Student: The target is an intracellular protease from Pseudomonadota: MKHVLILSTNGFEQSELMDPKANLENAGIKTTVASLEDGEIKGWDGGDWGKSVAVDITVGDVKVDDYDALLLPGGQINPDLLRVNDDAVQIVRDFAKADKPIAAICHAPWLLIEAGLVEGKTLTSYHSISTDMKNAGANFVDQEVARDGNLITSRNPDDIPAFSQALIDMVEGSAAKAA

The starting minibinder is: NEELRREYAELARDYRTYAAYAELSREILRAGKESPKDMRLARQILEISLGHMEQHRRRMEAAARKLQ

This is the structural model for those sequences.
């Protein structure tokens, strides 16, 4: 059974965590939510706090070898809090070092910037951080899904179906090759 | 310039979202009824949101000058 780690904290865009999580699970892929602290993390929905999700594991306990891929939901506050946390950024680096898929949507590509993964890569993001992506050396594109090696990026909630499918495809393809 | 108008609109959208975060965070902090963890989170979000609002305001002003 394939297993995807979802790294998120408070302020995640509700649909960008919950919908890809459901899509992965419907495809028979196990998911685990990692965060900075035990308990729950609150989503953001339509200008207000939304639903919460349970934290399954804290960042200090994550072992990359236990997972097949990394999913980074968006929102504005969520990745903004994560990108200044050394343990969270190190998880992103560790998945990249292991050549495992990393999927980032909306503002979550800020984490790819902080991990040093974007220079020379063809990537997308939420439009308002496109200058950040370009300044970090990305070949920025305005696309529903951008895939470059093990990196998958998307822009906003409208992209979630294609984003989820791209991650599912890579997780199922990558594991077959590794086996 | 179409790119500049799009940039302005996206900055304004993000600004409104940060303003909403700041207002809800202030309400939590003013009431003082949440757990120590949730009070700490509200303080972090307020500080971050105010910083982004100022940064976005400056960028929107610069874009508006270029659109004149």
């Amino acid at each position: 059974m394939k297993h995807v780690l979802i790294l998120s904290t408070n302020g995640f865009e509700q649909s960008e965590l919950m919908d890809p999580k459901a899509n992965l699970e419907n495809a028979g892929i196990k998911t685990t939510v990692a965060s900075l602290e035990d308990g729950e993390i609150k989503g953001w929905d339509g200008g207000d706090w939304g639903k919460s999700v349970a934290v399954d594991i804290t960042v200090g306990d994550v072992k990359v070898d236990d997972y097949d891929a990394l999913l980074l939901p968006g929102g504005q506050i969520n990745p903004d809090l994560l990108r200044v946390n050394d343990d969270a950024v190190q998880i992103v680096r560790d998945f990249a070092k292991a050549d495992k898929p990393i999927a980032a949507i909306c503002h979550a590509p800020w984490l790819l910037i902080e991990a040093g993964l974007v220079e020379g890569k063809t990537l997308t993001s939420y439009h308002s951080i496109s200058t950040d992506m370009k300044n970090a050396g990305a070949n920025f594109v305005d696309q529903e899904v951008a895939r470059d090696g093990n990196l998958i990026t998307s822009r906003n909630p409208d992209d979630i179906p294609a984003f989820s499918q791209a991650l599912i495809d890579m997780v199922e393809g990558s594991a077959a090759k590794a086996a | 310039n179409e790119e500049l108008r799009r940039e302005y609109a996206e900055l304004a959208r993000d600004y409104r979202t940060y303003a909403a975060y700041a207002e809800l965070s202030r309400e939590i902090l003013r009431a003082g009824k949440e757990s120590p963890k949730d009070m700490r989170l509200a303080r972090q979000i307020l500080e971050i949101s105010l910083g982004h609002m100022e940064q976005h305001r400056r960028r929107m002003e610069a874009a508006a000058r270029k659109l004149q």

Tutor: All structures and binding effects here are computed predictions, with no laboratory measurement behind them.

Student: What is the impact of H52R/A63V on binding strength?

Tutor: Predicted strength increases, so this mutant becomes the parent. On the binder's second helix, His52 hydrogen-bonds to the target's Asp80 and touches Trp110. Arg52 forms a salt bridge with Asp80, despite the target's like-charged Arg83 nearby. Position 63 makes no lasting contact either way, so arginine is the likelier cause, though neither change is tested alone.

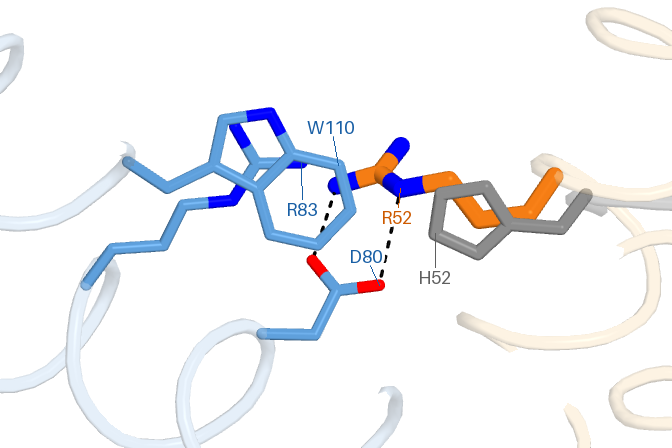
H52R beside Asp80, Arg83 and Trp110, with the old side chain gray, the new one orange and target residues blue. These views use one predicted model apiece and draw its polar contacts as dashes; the text counts only contacts that most of the models share.

Student: Imagine the parent with D14Y/K37R. How would its affinity compare?

Tutor: Predicted affinity is lower. The binder's Asp14, on the first helix, hydrogen-bonds to the target's Gln76, His107 and Ser128, whereas Tyr14 only grazes Gln76 and Ser128. Arg37 loses the lysine's salt bridge to the target's Glu37, and the binder shifts. Either change could contribute.

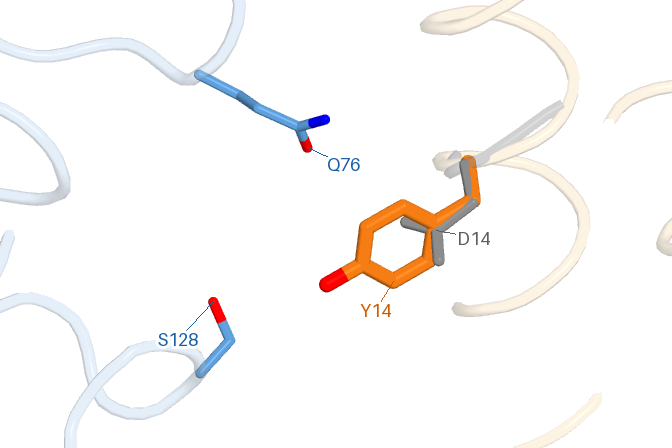
D14Y near Gln76 and Ser128, with the old binder overlaid on the new pose.

Student: Does D14Y alone weaken binding?

Tutor: Yes, greatly, in the prediction, and no reliable bound arrangement emerges. The bulky ring probably cannot fit the polar site that aspartate occupies. Why the double mutant suffers less is unclear.

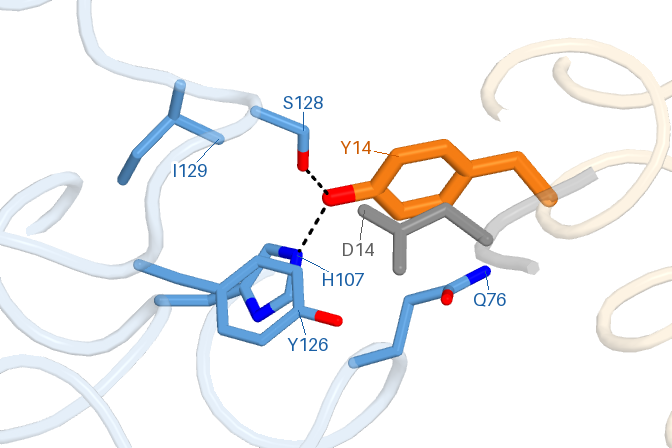
D14Y near Gln76, His107 and Ser128.

Student: Should Y18F be considered a gain-of-binding variant?

Tutor: No, it is predicted to lose heavily, and its placement is uncertain. The binder's Tyr18 rests against the target's Gln76 and hydrogen-bonds to Asp80. Phenylalanine lacks only the hydroxyl, which suggests that bond matters.

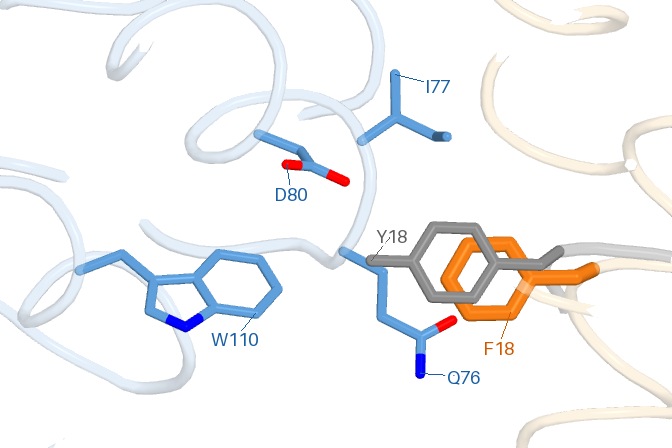
Y18F near Gln76 and Asp80.

Student: Could Y21F/I48F give a tighter hold?

Tutor: Yes, a much tighter predicted hold, making this the parent. On the first helix, Phe21 gives up tyrosine's contact with the target's Gln76 and hydrogen bond to the Ile77 backbone, but nestles among Trp44, Trp49 and Ile77. On the second, Phe48 keeps isoleucine's contacts with Ile77 and Asp80 and adds Leu81. Both rings plausibly suit this greasy surface, though their contributions cannot be separated.

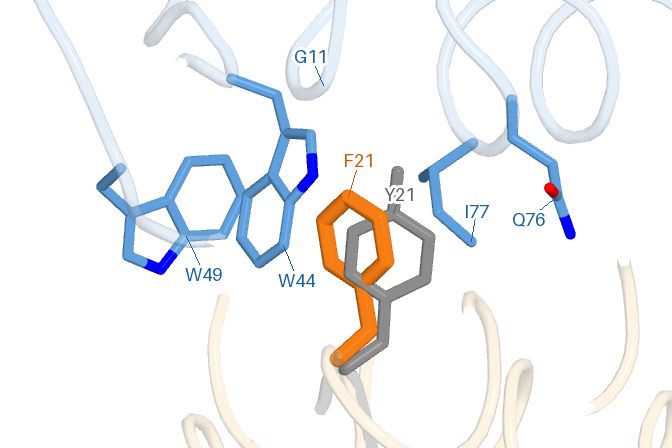
Y21F among Trp44, Trp49 and Ile77.

Student: Is F48L an upgrade over the parent?

Tutor: No, it's a predicted downgrade. Leucine still meets the target's Asp80 and Leu81 but loses Ile77. The binder's Ile45 picks up that contact, yet apparently cannot replace the ring's broad coverage.

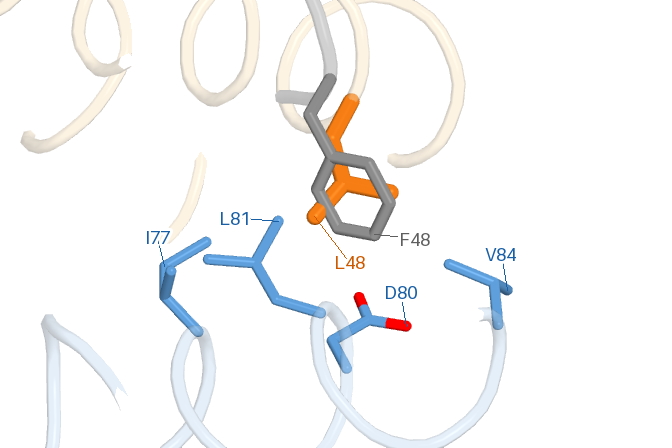
F48L near Ile77, Asp80 and Leu81.

Student: What does F21T do to binding strength?

Tutor: Computed strength falls sharply. Threonine touches the target's Trp44 and Ile77 but not Trp49, and the binder's Phe48 loses Ile77 too. A small, polar side chain probably leaves this hydrophobic patch underfilled.

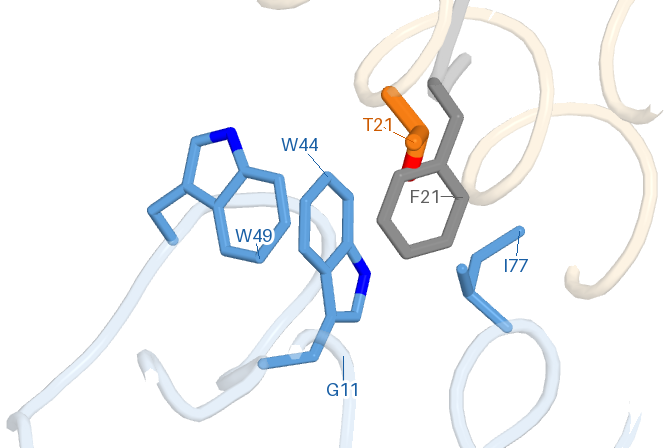
F21T among Trp44, Trp49 and Ile77.

Student: How would affinity compare with F21A/L41F?

Tutor: It is predicted to be lower than the parent's. Ala21 retains only the target's Trp44. On the second helix, Phe41 keeps leucine's contact with the target's Asn10 and also reaches Trp49. That may partly cover for the missing ring, since the drop is milder than with F21T, but this is only an inference.

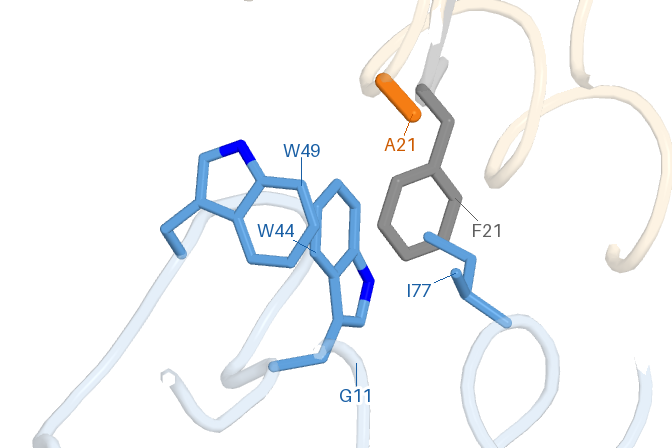
F21A near Trp44, Trp49 and Ile77.

Student: Does F48Y weaken binding?

Tutor: Yes, predicted binding is far weaker, with no dependable placement on the target. Phe48 lies against the target's Ile77, Asp80 and Leu81, where an added hydroxyl may be crowded or buried without a suitable partner.

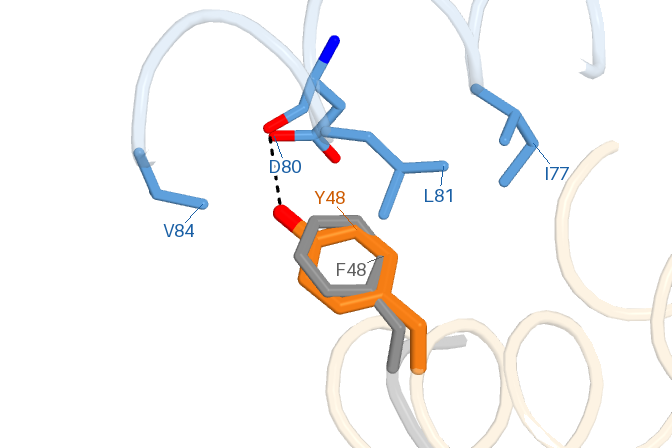
F48Y near Ile77, Asp80 and Leu81.

Student: Does T17Q/L24E count as a gain of binding?

Tutor: No, the computed loss is large. On the first helix, Gln17 still touches the target's Gln76 but loses threonine's hydrogen bond to it. Leu24 lies against the target's Trp44, Asp48 and Trp49, and glutamate there brings a negative charge close to Asp48. Both the missing bond and the repulsion could be responsible.

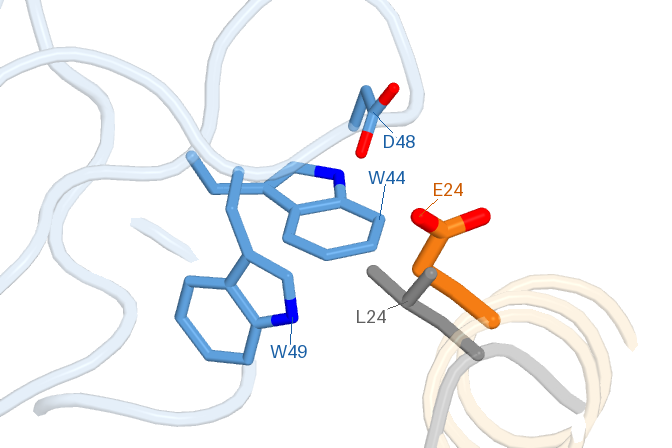
L24E beside Trp44, Asp48 and Trp49.

Student: Could D14N/I28G tighten the hold?

Tutor: No, the predicted hold stays similar, and the parent is kept. Asn14 preserves aspartate's hydrogen bonds and adds one to the backbone of the target's Ser128, so size and hydrogen bonding seem to matter more here than charge. The binder's Ile28 only brushes the target's Trp49, leaving glycine little contact to lose.

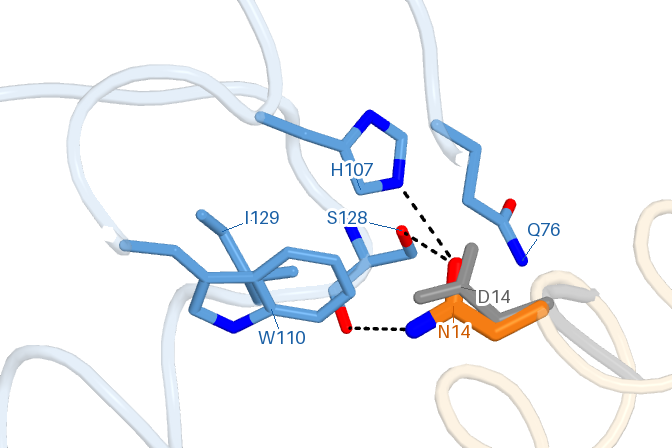
D14N near Gln76, His107 and Ser128.

Student: Is L41M an upgrade?

Tutor: No, it's a steep predicted downgrade. Methionine keeps leucine's contact with the target's Asn10 and adds Lys42 and Trp49. The contacts don't explain the loss, and touching more of the target is no guarantee of improvement.

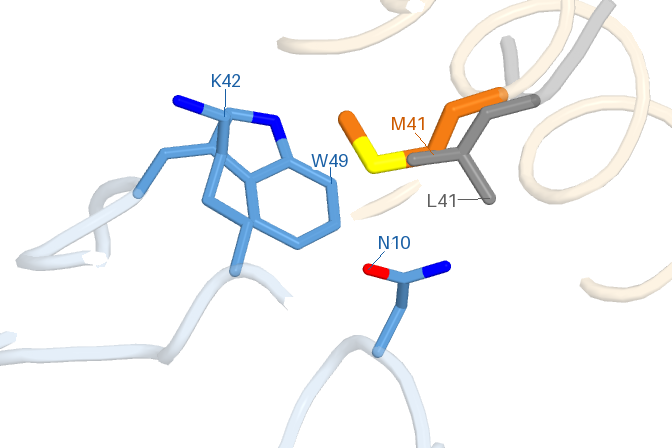
L41M near Asn10, Lys42 and Trp49.

Student: How does R13Y affect binding strength?

Tutor: Predicted strength increases, and this mutant becomes the parent. On the first helix, Arg13 touches and hydrogen-bonds to the target's Tyr126. Tyr13 does the same and also lies along His127 and Ser128, so its flat ring probably covers that loop better.

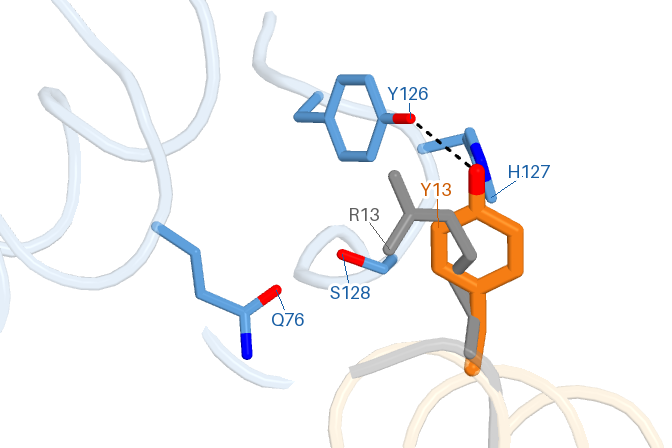
R13Y beside Tyr126, His127 and Ser128.

Student: Suppose the parent carries R59P. How does affinity compare?

Tutor: Modelled affinity is much lower. The salt bridge from the binder's Arg59 to the target's Asp132 disappears, and the binder's Glu7 and Glu10 lose contacts with Thr131. Proline may also distort the second helix, so the bridge need not explain everything.

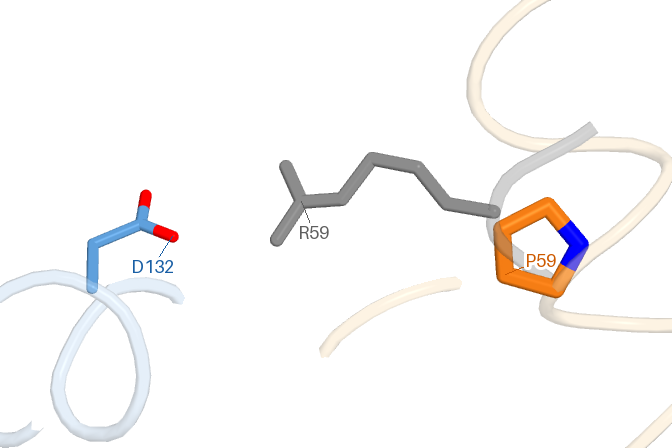
R59P near Asp132.

Student: Does D14Q/D38K weaken binding?

Tutor: Yes, severely, as predicted here. The longer Gln14 touches the target's Trp110 but loses the hydrogen bond to His107 and bonds to Ser128 only through that residue's backbone. On the second helix, Asp38 forms a salt bridge with the target's Lys42, and Lys38 replaces that attraction with neighboring positive charges. Either change could hurt.

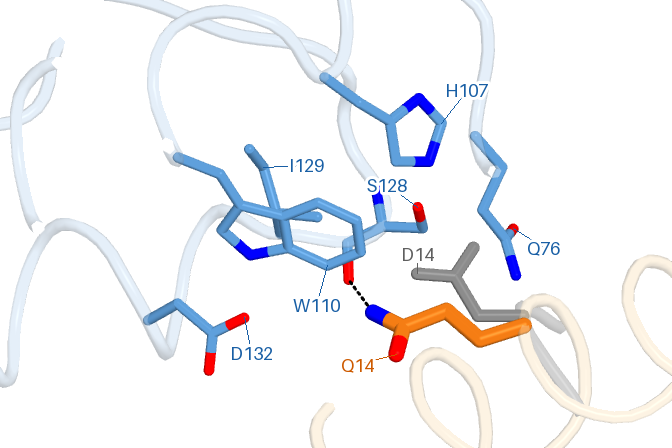
D14Q near Gln76, His107, Trp110 and Ser128.

Student: Is D14E/D38K a gain-of-binding variant?

Tutor: No, it shows a large predicted loss. Glu14 keeps the negative charge and the hydrogen bonds to the target's Gln76 and Ser128, but loses His107. Lys38 has no lasting partner. Glutamate may be too long, but because this mutant and the previous one share D38K, length alone cannot be blamed.

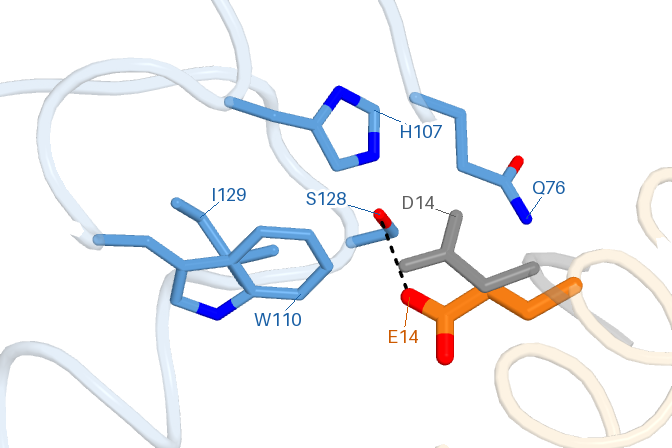
D14E near Gln76, His107 and Ser128.

Student: Could L24R/S49P give a tighter hold?

Tutor: No, the predicted hold is far looser. Arg24 gains a salt bridge to the target's Asp48 but abandons Trp44 and Trp49. The binder's Ser49 only skims the target's Ile77, and Pro49 loses that touch and may kink the second helix. Lost hydrophobic contact and backbone strain are both plausible causes.

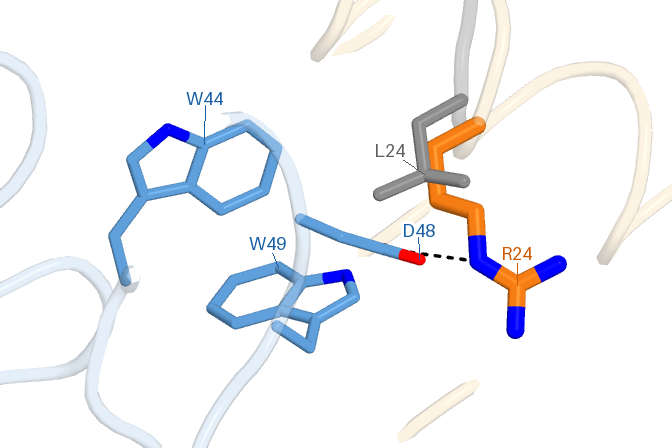
L24R beside Trp44, Asp48 and Trp49.

Student: Which design comes out best overall?

Tutor: The one carrying R13Y/Y21F/I48F/H52R/A63V, which has a confidently modelled interface and is predicted to bind far better than the starting design.

Its sequence is: NEELRREYAELAYDYRTYAAFAELSREILRAGKESPKDMRLARQILEFSLGRMEQHRRRMEAVARKLQ

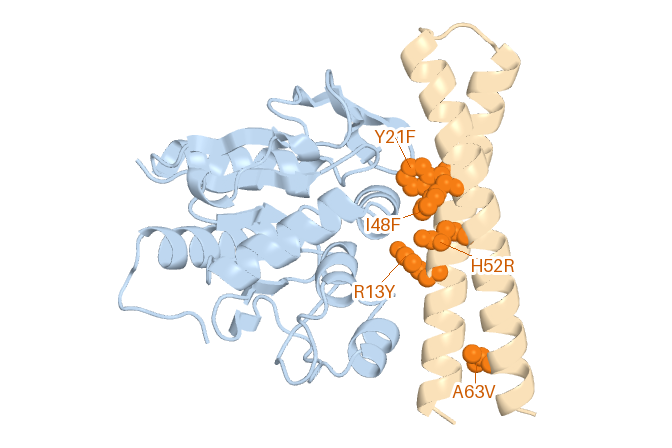
The final complex, with the target pale blue, the binder pale orange and side chains that differ from the start as orange spheres.

Student: What does this target want from a binder?

Tutor: The predictions favor phenylalanine at binder positions 21 and 48, covering the target's Trp44, Trp49, Ile77 and Leu81, with leucines kept at 24 and 41. They favor tyrosine at 13 along the target's Tyr126 loop, tyrosine at 18 for its hydrogen bond to Asp80, and a short aspartate or asparagine at 14 for His107 and Ser128. With less direct evidence, they support keeping the binder's Thr17 against Gln76, and its Asp38, Arg52 and Arg59 paired with the target's Lys42, Asp80 and Asp132.

They disfavor small side chains at 21, leucine or tyrosine at 48, phenylalanine at 18, methionine at 41 and a bulky ring at 14. Charge at 24, lysine at 38 and proline in the second helix also look best avoided, although most of that evidence comes from paired changes.